The binder covers a mostly helical surface on an Arm DNA-binding domain-containing protein from Sphingobium, where exposed glutamates sit among small alanines, next to a patch of leucines. The structures and binding effects here all come from a model, so experiments could tell a different story.

Target sequence: MSLTIIEIKNAKPQASDYRLADSQGLFLHVTPAGGKVWRYRYRVGPREKTLTLGKYPELGLVAAREAHYEARKLVLEGKDPALEKQMICPHRVARLVC

Starting nanobody: QVQLVESGGGLVQAGGSLRLSCAVSGRTLSDYAMGWFRQAPGKEREFVATIGARYGTALYADSVKGRFTISRDTAKNMVFLQMNSLKIEDTALYYCAVRRLGLFFDYYDPDAYLYWGQGTQVTVSS

Modelled complex:
């Protein structure tokens, strides 16, 4: 079930989008154009959501798993990682919407 | 809350090495991701390195790849930056910082970091 570096490197574009699953909602999305994008599928209440974590090869397998761990930890704490990403500005409260 | 204290800076000749340390108090490293930034006189603070909270995944600025290594000792609540093959352009005040979880891919952005140390000076001479 877990991906290997070889599987990722050898994933070729096909006529339609496809996915290579790692674990616990982390997957590599392969597009017909040959793009490879790390995504995390998770649930917030009754809703299923998908968070884009980043692109391969800029983000290798271990980096994607690191980002997945952080997002999943937020989900397990009852938070939505997409919303947490939006709430950043402790140093700029007076000048920015936070 | 969280306090960060950098040490290990100093004067070194080009081609030399230094090891910076960052002691973290108030919280354990297993709950937070860490980064190193630097600021030369007259320049903006720039990203150097980060290390992930779980797997210890390290990412580096292109200017330091292959020369610098970030590591951590979770038991001692410390983060390190080993700097080899130092160049004059590495001269700067070096800061360690603690990052929010969930912002792993904003690791280069100082605004993703909550707590900062006061910095340790690194000076590289010819």
């Amino acid at each position: 079930m877990s991906l290997t570096i070889i599987e990722i490197k050898n994933a070729k574009p096909q006529a339609s989008d496809y996915r290579l699953a790692d674990s616990q909602g982390l997957f590599l999305h392969v597009t017909p154009a040959g793009g490879k994008v790390w995504r995390y599928r998770y649930r917030v209440g009754p809703r299923e959501k998908t968070l884009t974590l980043g692109k391969y090869p800029e983000l290798g397998l271990v980096a994607a798993r690191e980002a997945h761990y952080e997002a999943r930890k937020l989900v397990l704490e009852g938070k939505d990682p997409a919303l947490e990403k939006q709430m950043i500005c402790p140093h700029r409260v007076a000048r920015l919407v936070c | 809350q969280v306090q960060l204290v950098e040490s290990g800076g100093g004067l070194v000749q080009a081609g030399g090495s230094l090891r910076l340390s960052c002691a973290v108090s108030g919280r354990t490293l297993s709950d937070y991701a860490m980064g190193w930034f630097r600021q030369a006189p007259g320049k903006e603070r720039e990203f150097v390195a980060t290390i992930g909270a779980r797997y210890g995944t390290a990412l580096y600025a292109d200017s330091v790849k292959g020369r610098f290594t970030i590591s951590r000792d979770t038991a001692k609540n410390m983060v390190f930056l080993q700097m080899n093959s130092l160049k004059i352009e590495d001269t700067a005040l070096y800061y360690c910082a603690v990052r929010r979880l969930g912002l792993f891919f904003d690791y280069y952005d100082p605004d993703a970091y909550l707590y900062w140390g006061q910095g340790t000076q690194v000076t590289v001479s010819s």

Numbering is sequential along each chain, with no antibody scheme. At the start, the binder's CDR2 loop gathers around target Glu66, while CDR3 reaches target Glu70 and the leucines. Each round swaps binder residues in the incumbent, the best design so far, and their contact partners are always target residues.

Round 1 is Y55Q/L101P/G102S. Tyr55 in CDR2 lies against Arg65 and Glu66, hydrogen-bonding to the latter through its backbone. In CDR3, Leu101 touches Glu70 and Lys73, and the Gly102 backbone bonds to Glu70. The predicted consequence for complex formation is a large loss. No reliable pose emerges, so the contacts cannot say which swap is responsible.

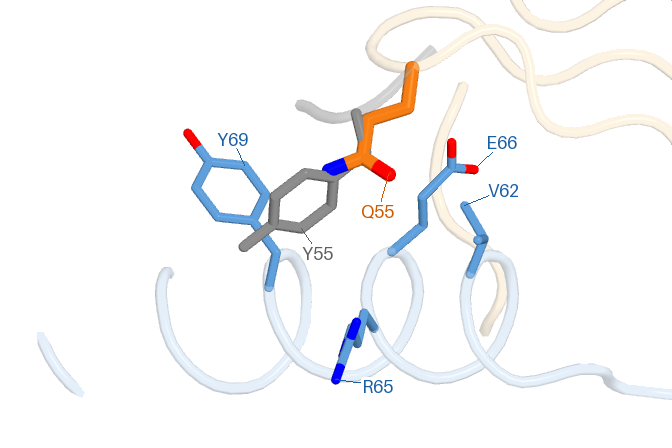
Y55Q beside target Val62, Arg65, Glu66 and Tyr69, with the old side chain gray, the new one orange and target residues blue. Throughout, dashed lines are the polar contacts of just the one model drawn; the text counts only contacts that most of the models share.

Round 2 tries A53S in CDR2, where the alanine's backbone hydrogen-bonds to Glu66. The swap has essentially no computed effect and is dropped. Serine keeps that bond, which needs no particular side chain, although binder Phe105 loses touch with target Leu59 and Ala67.

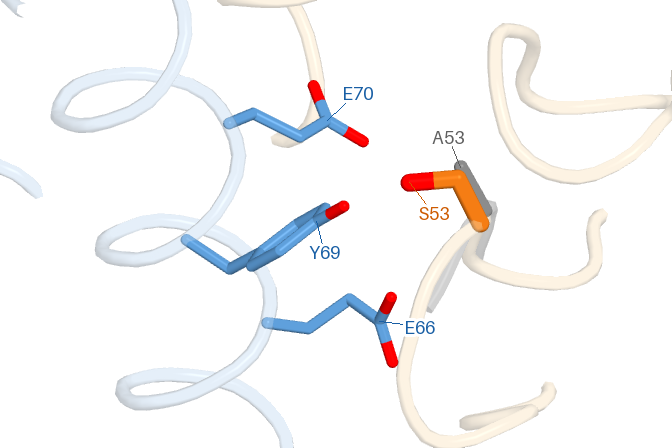
A53S with target Glu66, Tyr69 and Glu70.

Round 3 is T57D/F105Y/D111E. Thr57 in CDR2 rests on Val62, Ala63 and Glu66, bonding to Glu66 through both backbone and hydroxyl. In CDR3, Phe105 covers Leu53, Leu59 and Ala67, and Asp111 pairs with Arg92. Versus the incumbent, this is predicted to be a much weaker binder. It cannot be placed reliably. Aspartate beside Glu66 may be repelled, but that swap is not isolated.

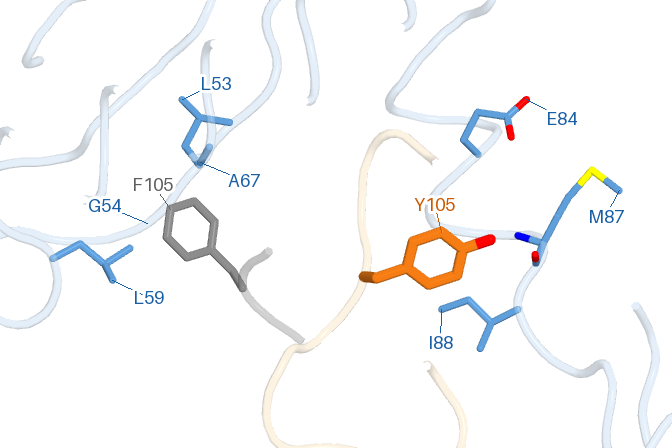
F105Y laid onto the earlier pose, near target Leu53, Leu59 and Ala67.

Round 4 makes D106R in CDR3, where the aspartate only grazes Lys85 and Ile88. The model reports a gain in complex formation, making this the incumbent. Arg106 merely brushes Met87, but the pose shifts: binder Thr57 gains a hydrogen bond to the Val62 backbone, while binder Asp31 loses its salt bridge to Lys73. Positive charge may suit this glutamate-bearing face, though no direct pairing explains the gain.

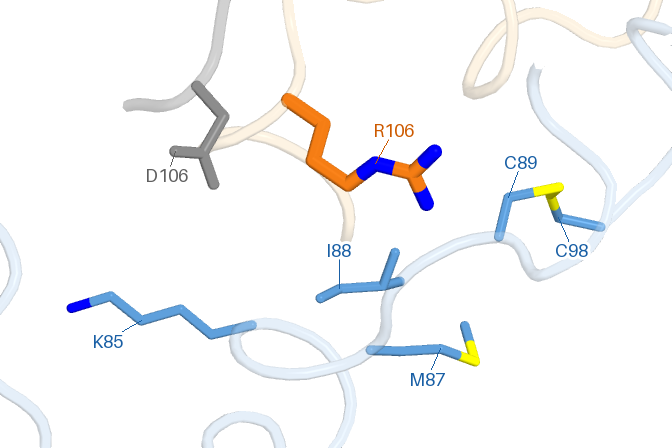
D106R near target Lys85, Met87 and Ile88.

Round 5 tests L114I, at a CDR3 position with no lasting target contact. The prediction is neutral, and leucine stays. Isoleucine makes no lasting contact either, which probably explains the indifference.

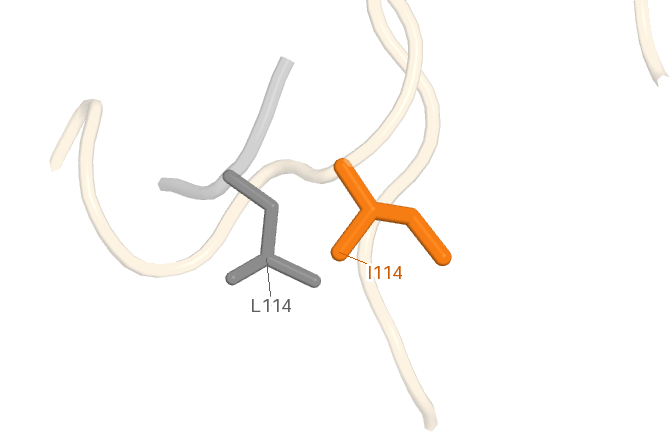
L114I, with no target residue near enough to draw.

Round 6 is R54I/Y55F/F104P. In CDR2, Arg54 leans on Tyr69 and Tyr55 on Arg65 and Glu66, with both backbones bonding to Glu66. Phe104 in CDR3 spans Leu59, Glu66, Ala67 and Glu70. The variant is expected to bind more weakly than the incumbent. It docks differently, with the Ile54 and Phe55 backbones bonding to Glu70 and Pro104 against Glu66 and Tyr69. Trading away the original grip on Glu66 is a plausible cost.

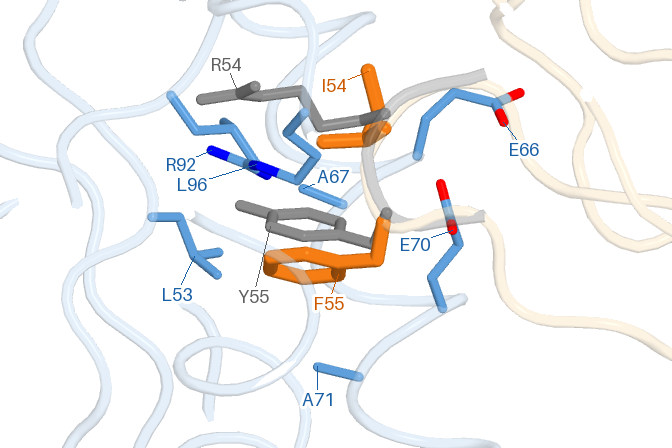
Y55F and R54I near target Leu53, Glu66, Ala67 and Glu70, with the old binder laid onto the new pose.

Round 7 applies F104Y to that same phenylalanine, whose backbone also bonds to Glu70. No real change in complex formation is predicted, so the swap is not kept. Tyrosine holds Ala67, Glu70 and the backbone bond, while target Val62 passes from binder Thr57 to Tyr55. Either ring seems adequate in this setting.

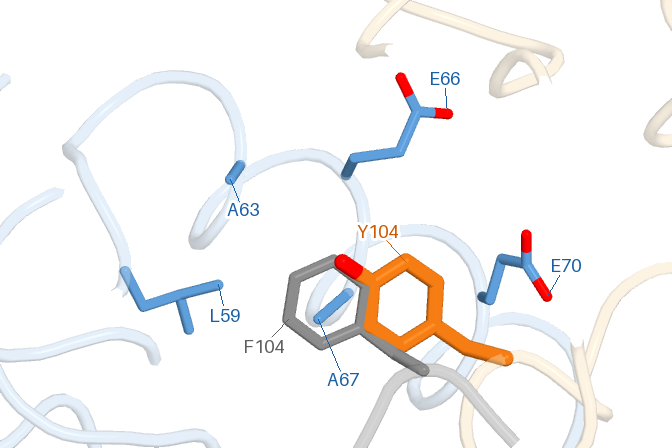
F104Y among target Leu59, Ala63, Glu66, Ala67 and Glu70.

Round 8 is L101E/F104L/D111T, all in CDR3. Leu101 touches Glu70, Phe104 lies across the helix around Ala67, and Asp111 skims Arg95. The set is computed to be strongly unfavorable, with no trustworthy pose. A new acid near Glu70 and the missing ring are both suspects.

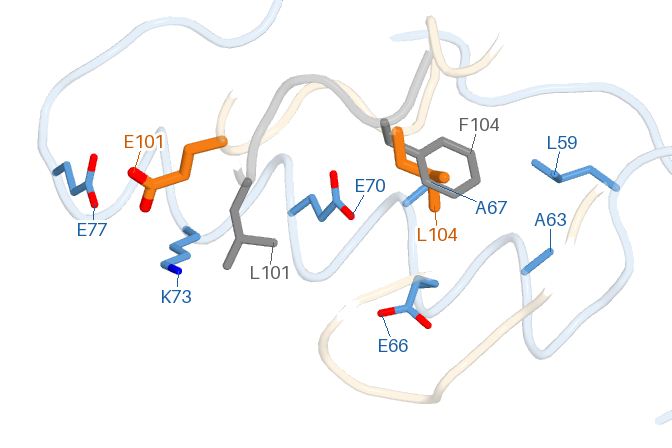
F104L and L101E near target Glu66, Ala67, Glu70 and Lys73.

Round 9 is A33G/A53H/Y108K. Ala33 in CDR1 hardly reaches Glu70, the Ala53 backbone bonds to Glu66, and Tyr108 in CDR3 has no regular partner. The variant is predicted to be the stronger binder and becomes the incumbent. Lys108 forms a salt bridge with Glu58, His53 keeps the backbone bond, and Gly33 makes no stable contact. The pose shifts, bringing binder Leu59 onto target Ala63 and binder Phe105 onto Leu51. The new charge pair is an attractive explanation, but the credit belongs to the set.

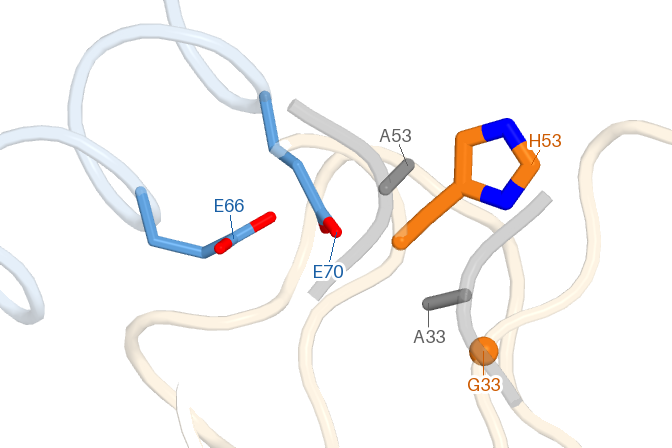
A53H and A33G with target Glu66 and Glu70.

Round 10 tries F104R, replacing a ring that now covers Glu66, Ala67 and Glu70. The modelled result is a large loss in complex formation. Arginine keeps the same partners, but elsewhere binder Leu59 leaves Ala63, and hydrogen bonds from binder Leu103 to Glu70 and Arg106 to Glu84 disappear. Despite the nearby acids, a ring probably fits over Ala67 better than a flexible, charged chain.

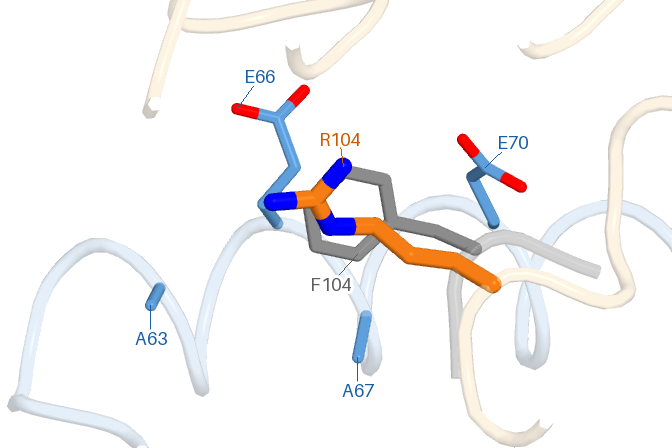
F104R against target Ala63, Glu66, Ala67 and Glu70.

Round 11 makes R54P, where arginine contacts Tyr69 and bonds to Glu66 through its backbone. The prediction is very unfavorable. Proline still touches Tyr69, but the bond is gone and the pose shifts. Proline has no backbone NH to donate, which likely accounts for much of the damage.

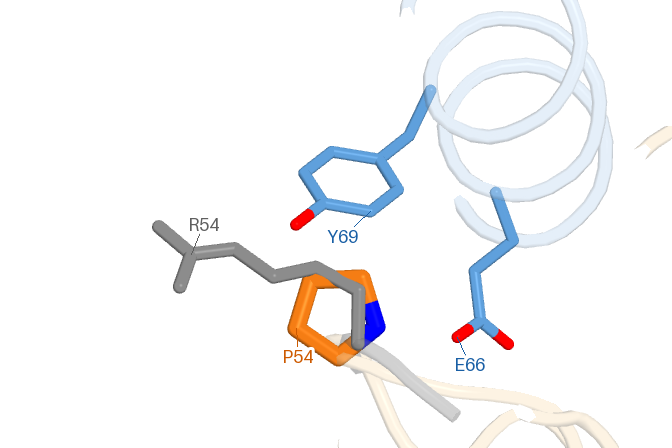
R54P with target Glu66 and Tyr69.

Round 12 is Y55L/F105T/Y107W. Tyr55 sits on Arg65 and Glu66, Phe105 on Leu51, Leu53 and Pro81, and Tyr107 in CDR3 on target Leu59. Binding is expected to be far weaker than the incumbent's. In a shifted pose, Leu55 keeps its partners and Trp107 touches Glu58 and Leu59, but Thr105 reaches only Leu53. Uncovering that hydrophobic patch may be the main cost, though the swaps are not separated.

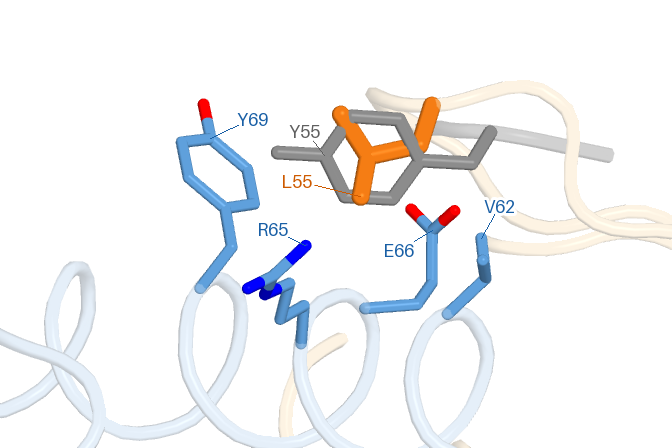
Y55L beside target Val62, Arg65, Glu66 and Tyr69.

Round 13 is G52Y/G102L/Y107F. Gly52 in CDR2 grazes Glu66, the Gly102 backbone bonds to Glu70, and Tyr107 rests on target Leu59. Complex formation takes a large predicted loss, and no dependable pose is found. Bulky replacements for glycine could crowd the helix or distort the loops, but there are no contacts to confirm it.

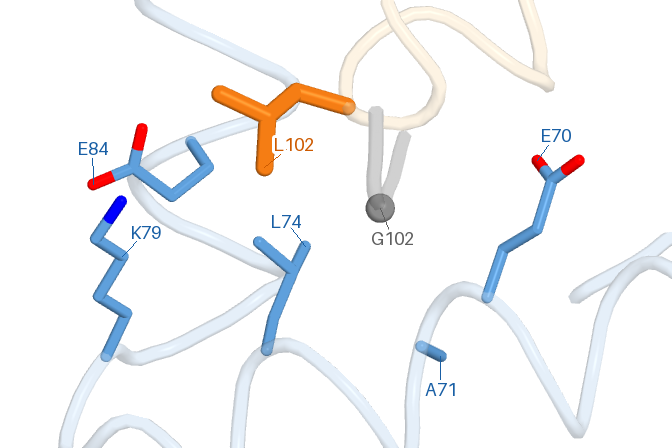
G102L near target Glu70, Ala71 and Leu74.

Round 14 returns to F104Y, now on top of round 9's swaps, with the phenylalanine over Glu66, Ala67 and Glu70. It is computed to be favorable and is carried forward. Tyrosine keeps those contacts and adds Ala63. As the pose shifts, binder His53 meets Glu70, Gly56 regains a backbone bond to Glu66, and Thr57 returns to Val62. The swap was neutral in round 7, so its value apparently depends on the surrounding residues.

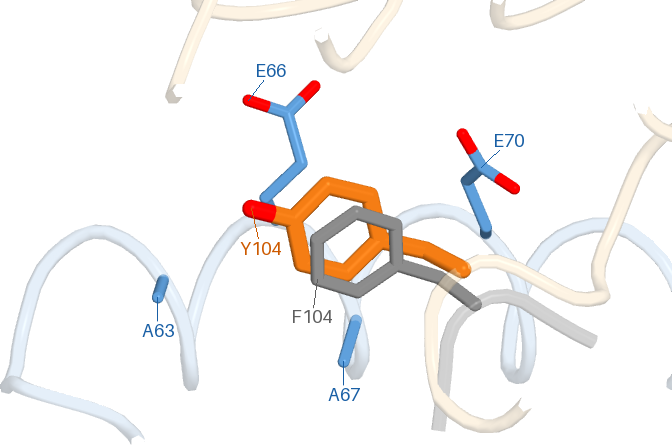
F104Y against target Ala63, Glu66, Ala67 and Glu70.

Round 15 tests R100Y in CDR3, where arginine forms a salt bridge with Glu84. Versus the incumbent, the model makes this the weaker binder. Tyrosine only brushes Glu70, so the lost charge pair is the likely reason.

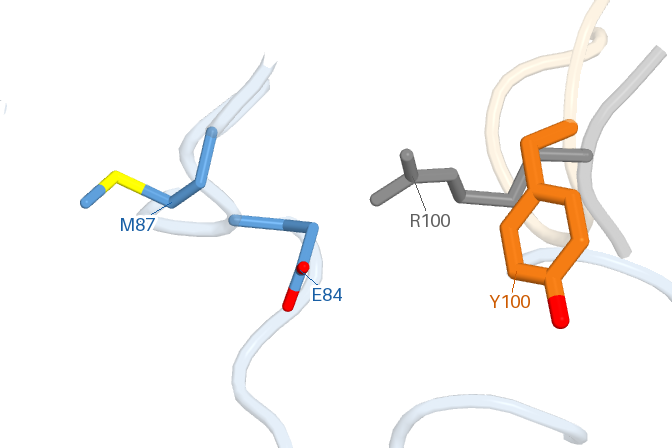
R100Y with target Glu84 and Met87.

Round 16 makes T57Y. Threonine nestles against Val62, Ala63 and Glu66, with its hydroxyl bonded to Glu66. The predicted consequence is a large loss in complex formation. Tyrosine retains those neighbors and the backbone bond but loses the side-chain bond, and binder His53, Leu101 and Tyr107 shed contacts. Its hydroxyl probably sits too far out to replace threonine's.

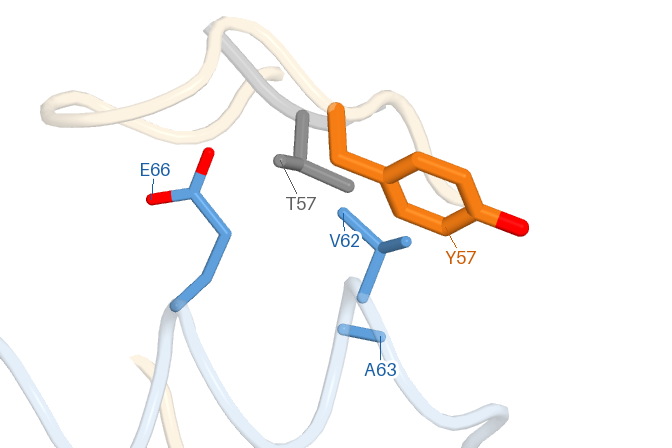
T57Y at target Val62, Ala63 and Glu66, with the old binder laid onto the new pose.

Round 17 repeats L114I, with the leucine again lacking a steady partner. No appreciable effect is computed, and the incumbent stands. Isoleucine reaches Gln86, but that contact seems to add little.

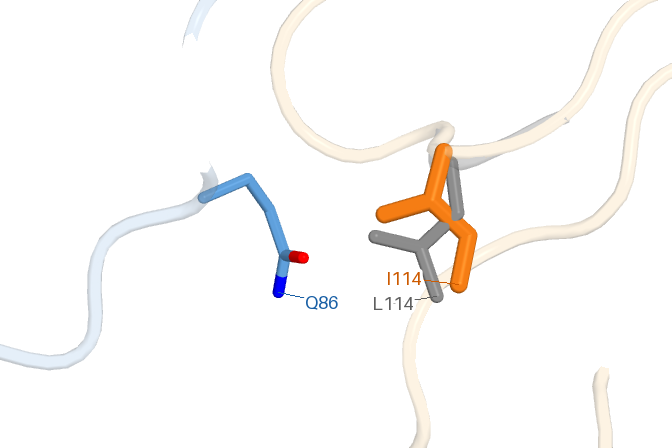
L114I by target Gln86, with the old binder laid onto the new pose.

Round 18 tries D31T in CDR1, where aspartate is once more paired with Lys73. The variant is predicted to bind about equally well and is not adopted. Threonine makes no lasting contact, suggesting that this salt bridge is dispensable.

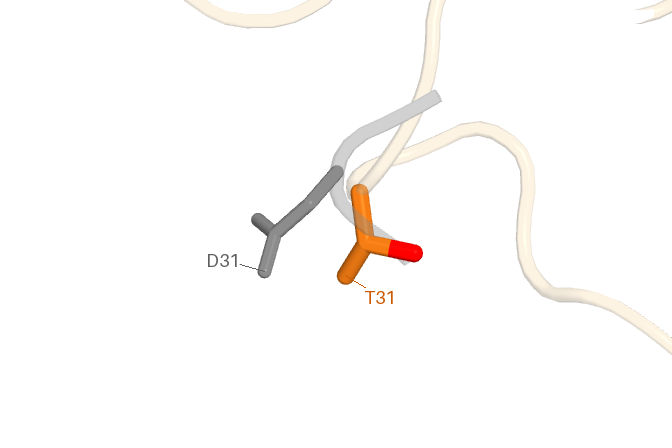
D31T, with the old binder laid onto the new pose and no target residue near enough to draw.

Round 19 makes L101P alone, where leucine touches Lys73. The model predicts a gain in complex formation, and the swap is kept. Proline only skims Glu70 and Leu74, so contacts do not explain it. It may stiffen CDR3 in a useful shape. This swap was also part of round 1, whose loss therefore probably reflects its companions or the earlier background.

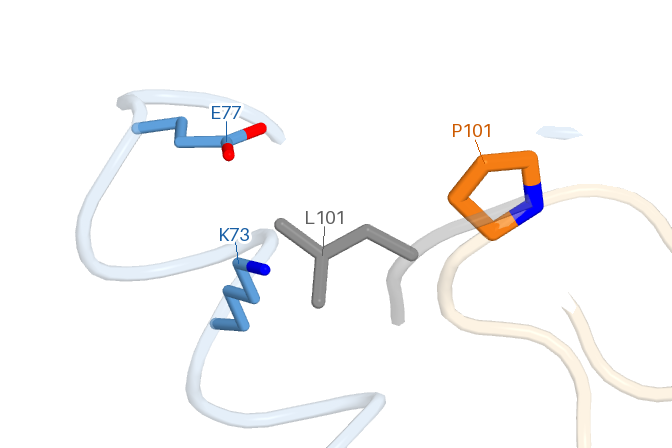
L101P near target Lys73 and Glu77.

The best design overall carries A33G/A53H/L101P/F104Y/D106R/Y108K. It is predicted to be a far better binder than the start, with a confidently modelled interface.

Final sequence: QVQLVESGGGLVQAGGSLRLSCAVSGRTLSDYGMGWFRQAPGKEREFVATIGHRYGTALYADSVKGRFTISRDTAKNMVFLQMNSLKIEDTALYYCAVRRPGLYFRYKDPDAYLYWGQGTQVTVSS

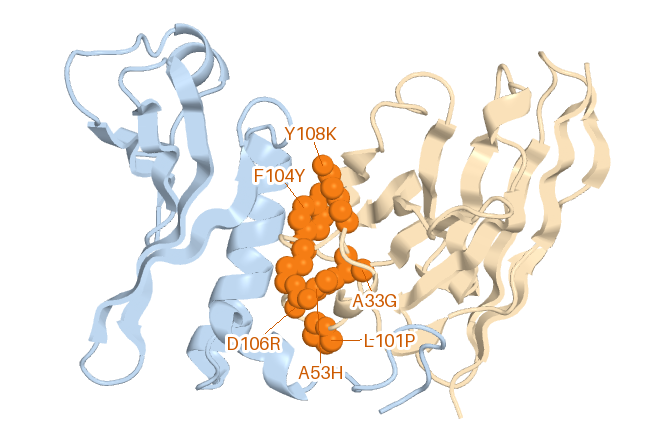
The whole final complex, with the target pale blue, the binder pale orange and side chains that differ from the start as orange spheres.

The predictions favor a binder that offers backbone hydrogen bonds to the target's helix glutamates, from binder positions 53 to 57 to Glu66 and from 102 to 104 to Glu70. Binder Thr57 adds a short-reach hydroxyl for Glu66, and Arg99, never varied, supplies a salt bridge to Glu70. They also favor an aromatic ring at binder position 104, tyrosine in the final setting, and support keeping Phe105 over target Leu51, Leu53 and Pro81. Basic side chains do well at binder positions 100, 106 and 108, the last pairing with target Glu58, and proline suits 101 in the finished loop. Binder positions 31 and 114 look tolerant of the swaps tried.

On the binder, the predictions argue against proline at 54, a bulky ring at 57, arginine at 104 and giving up Arg100. Acids facing the target's glutamates, a small residue at 105 and larger replacements for Gly52 or Gly102 also look risky, though that evidence comes only from combined swaps.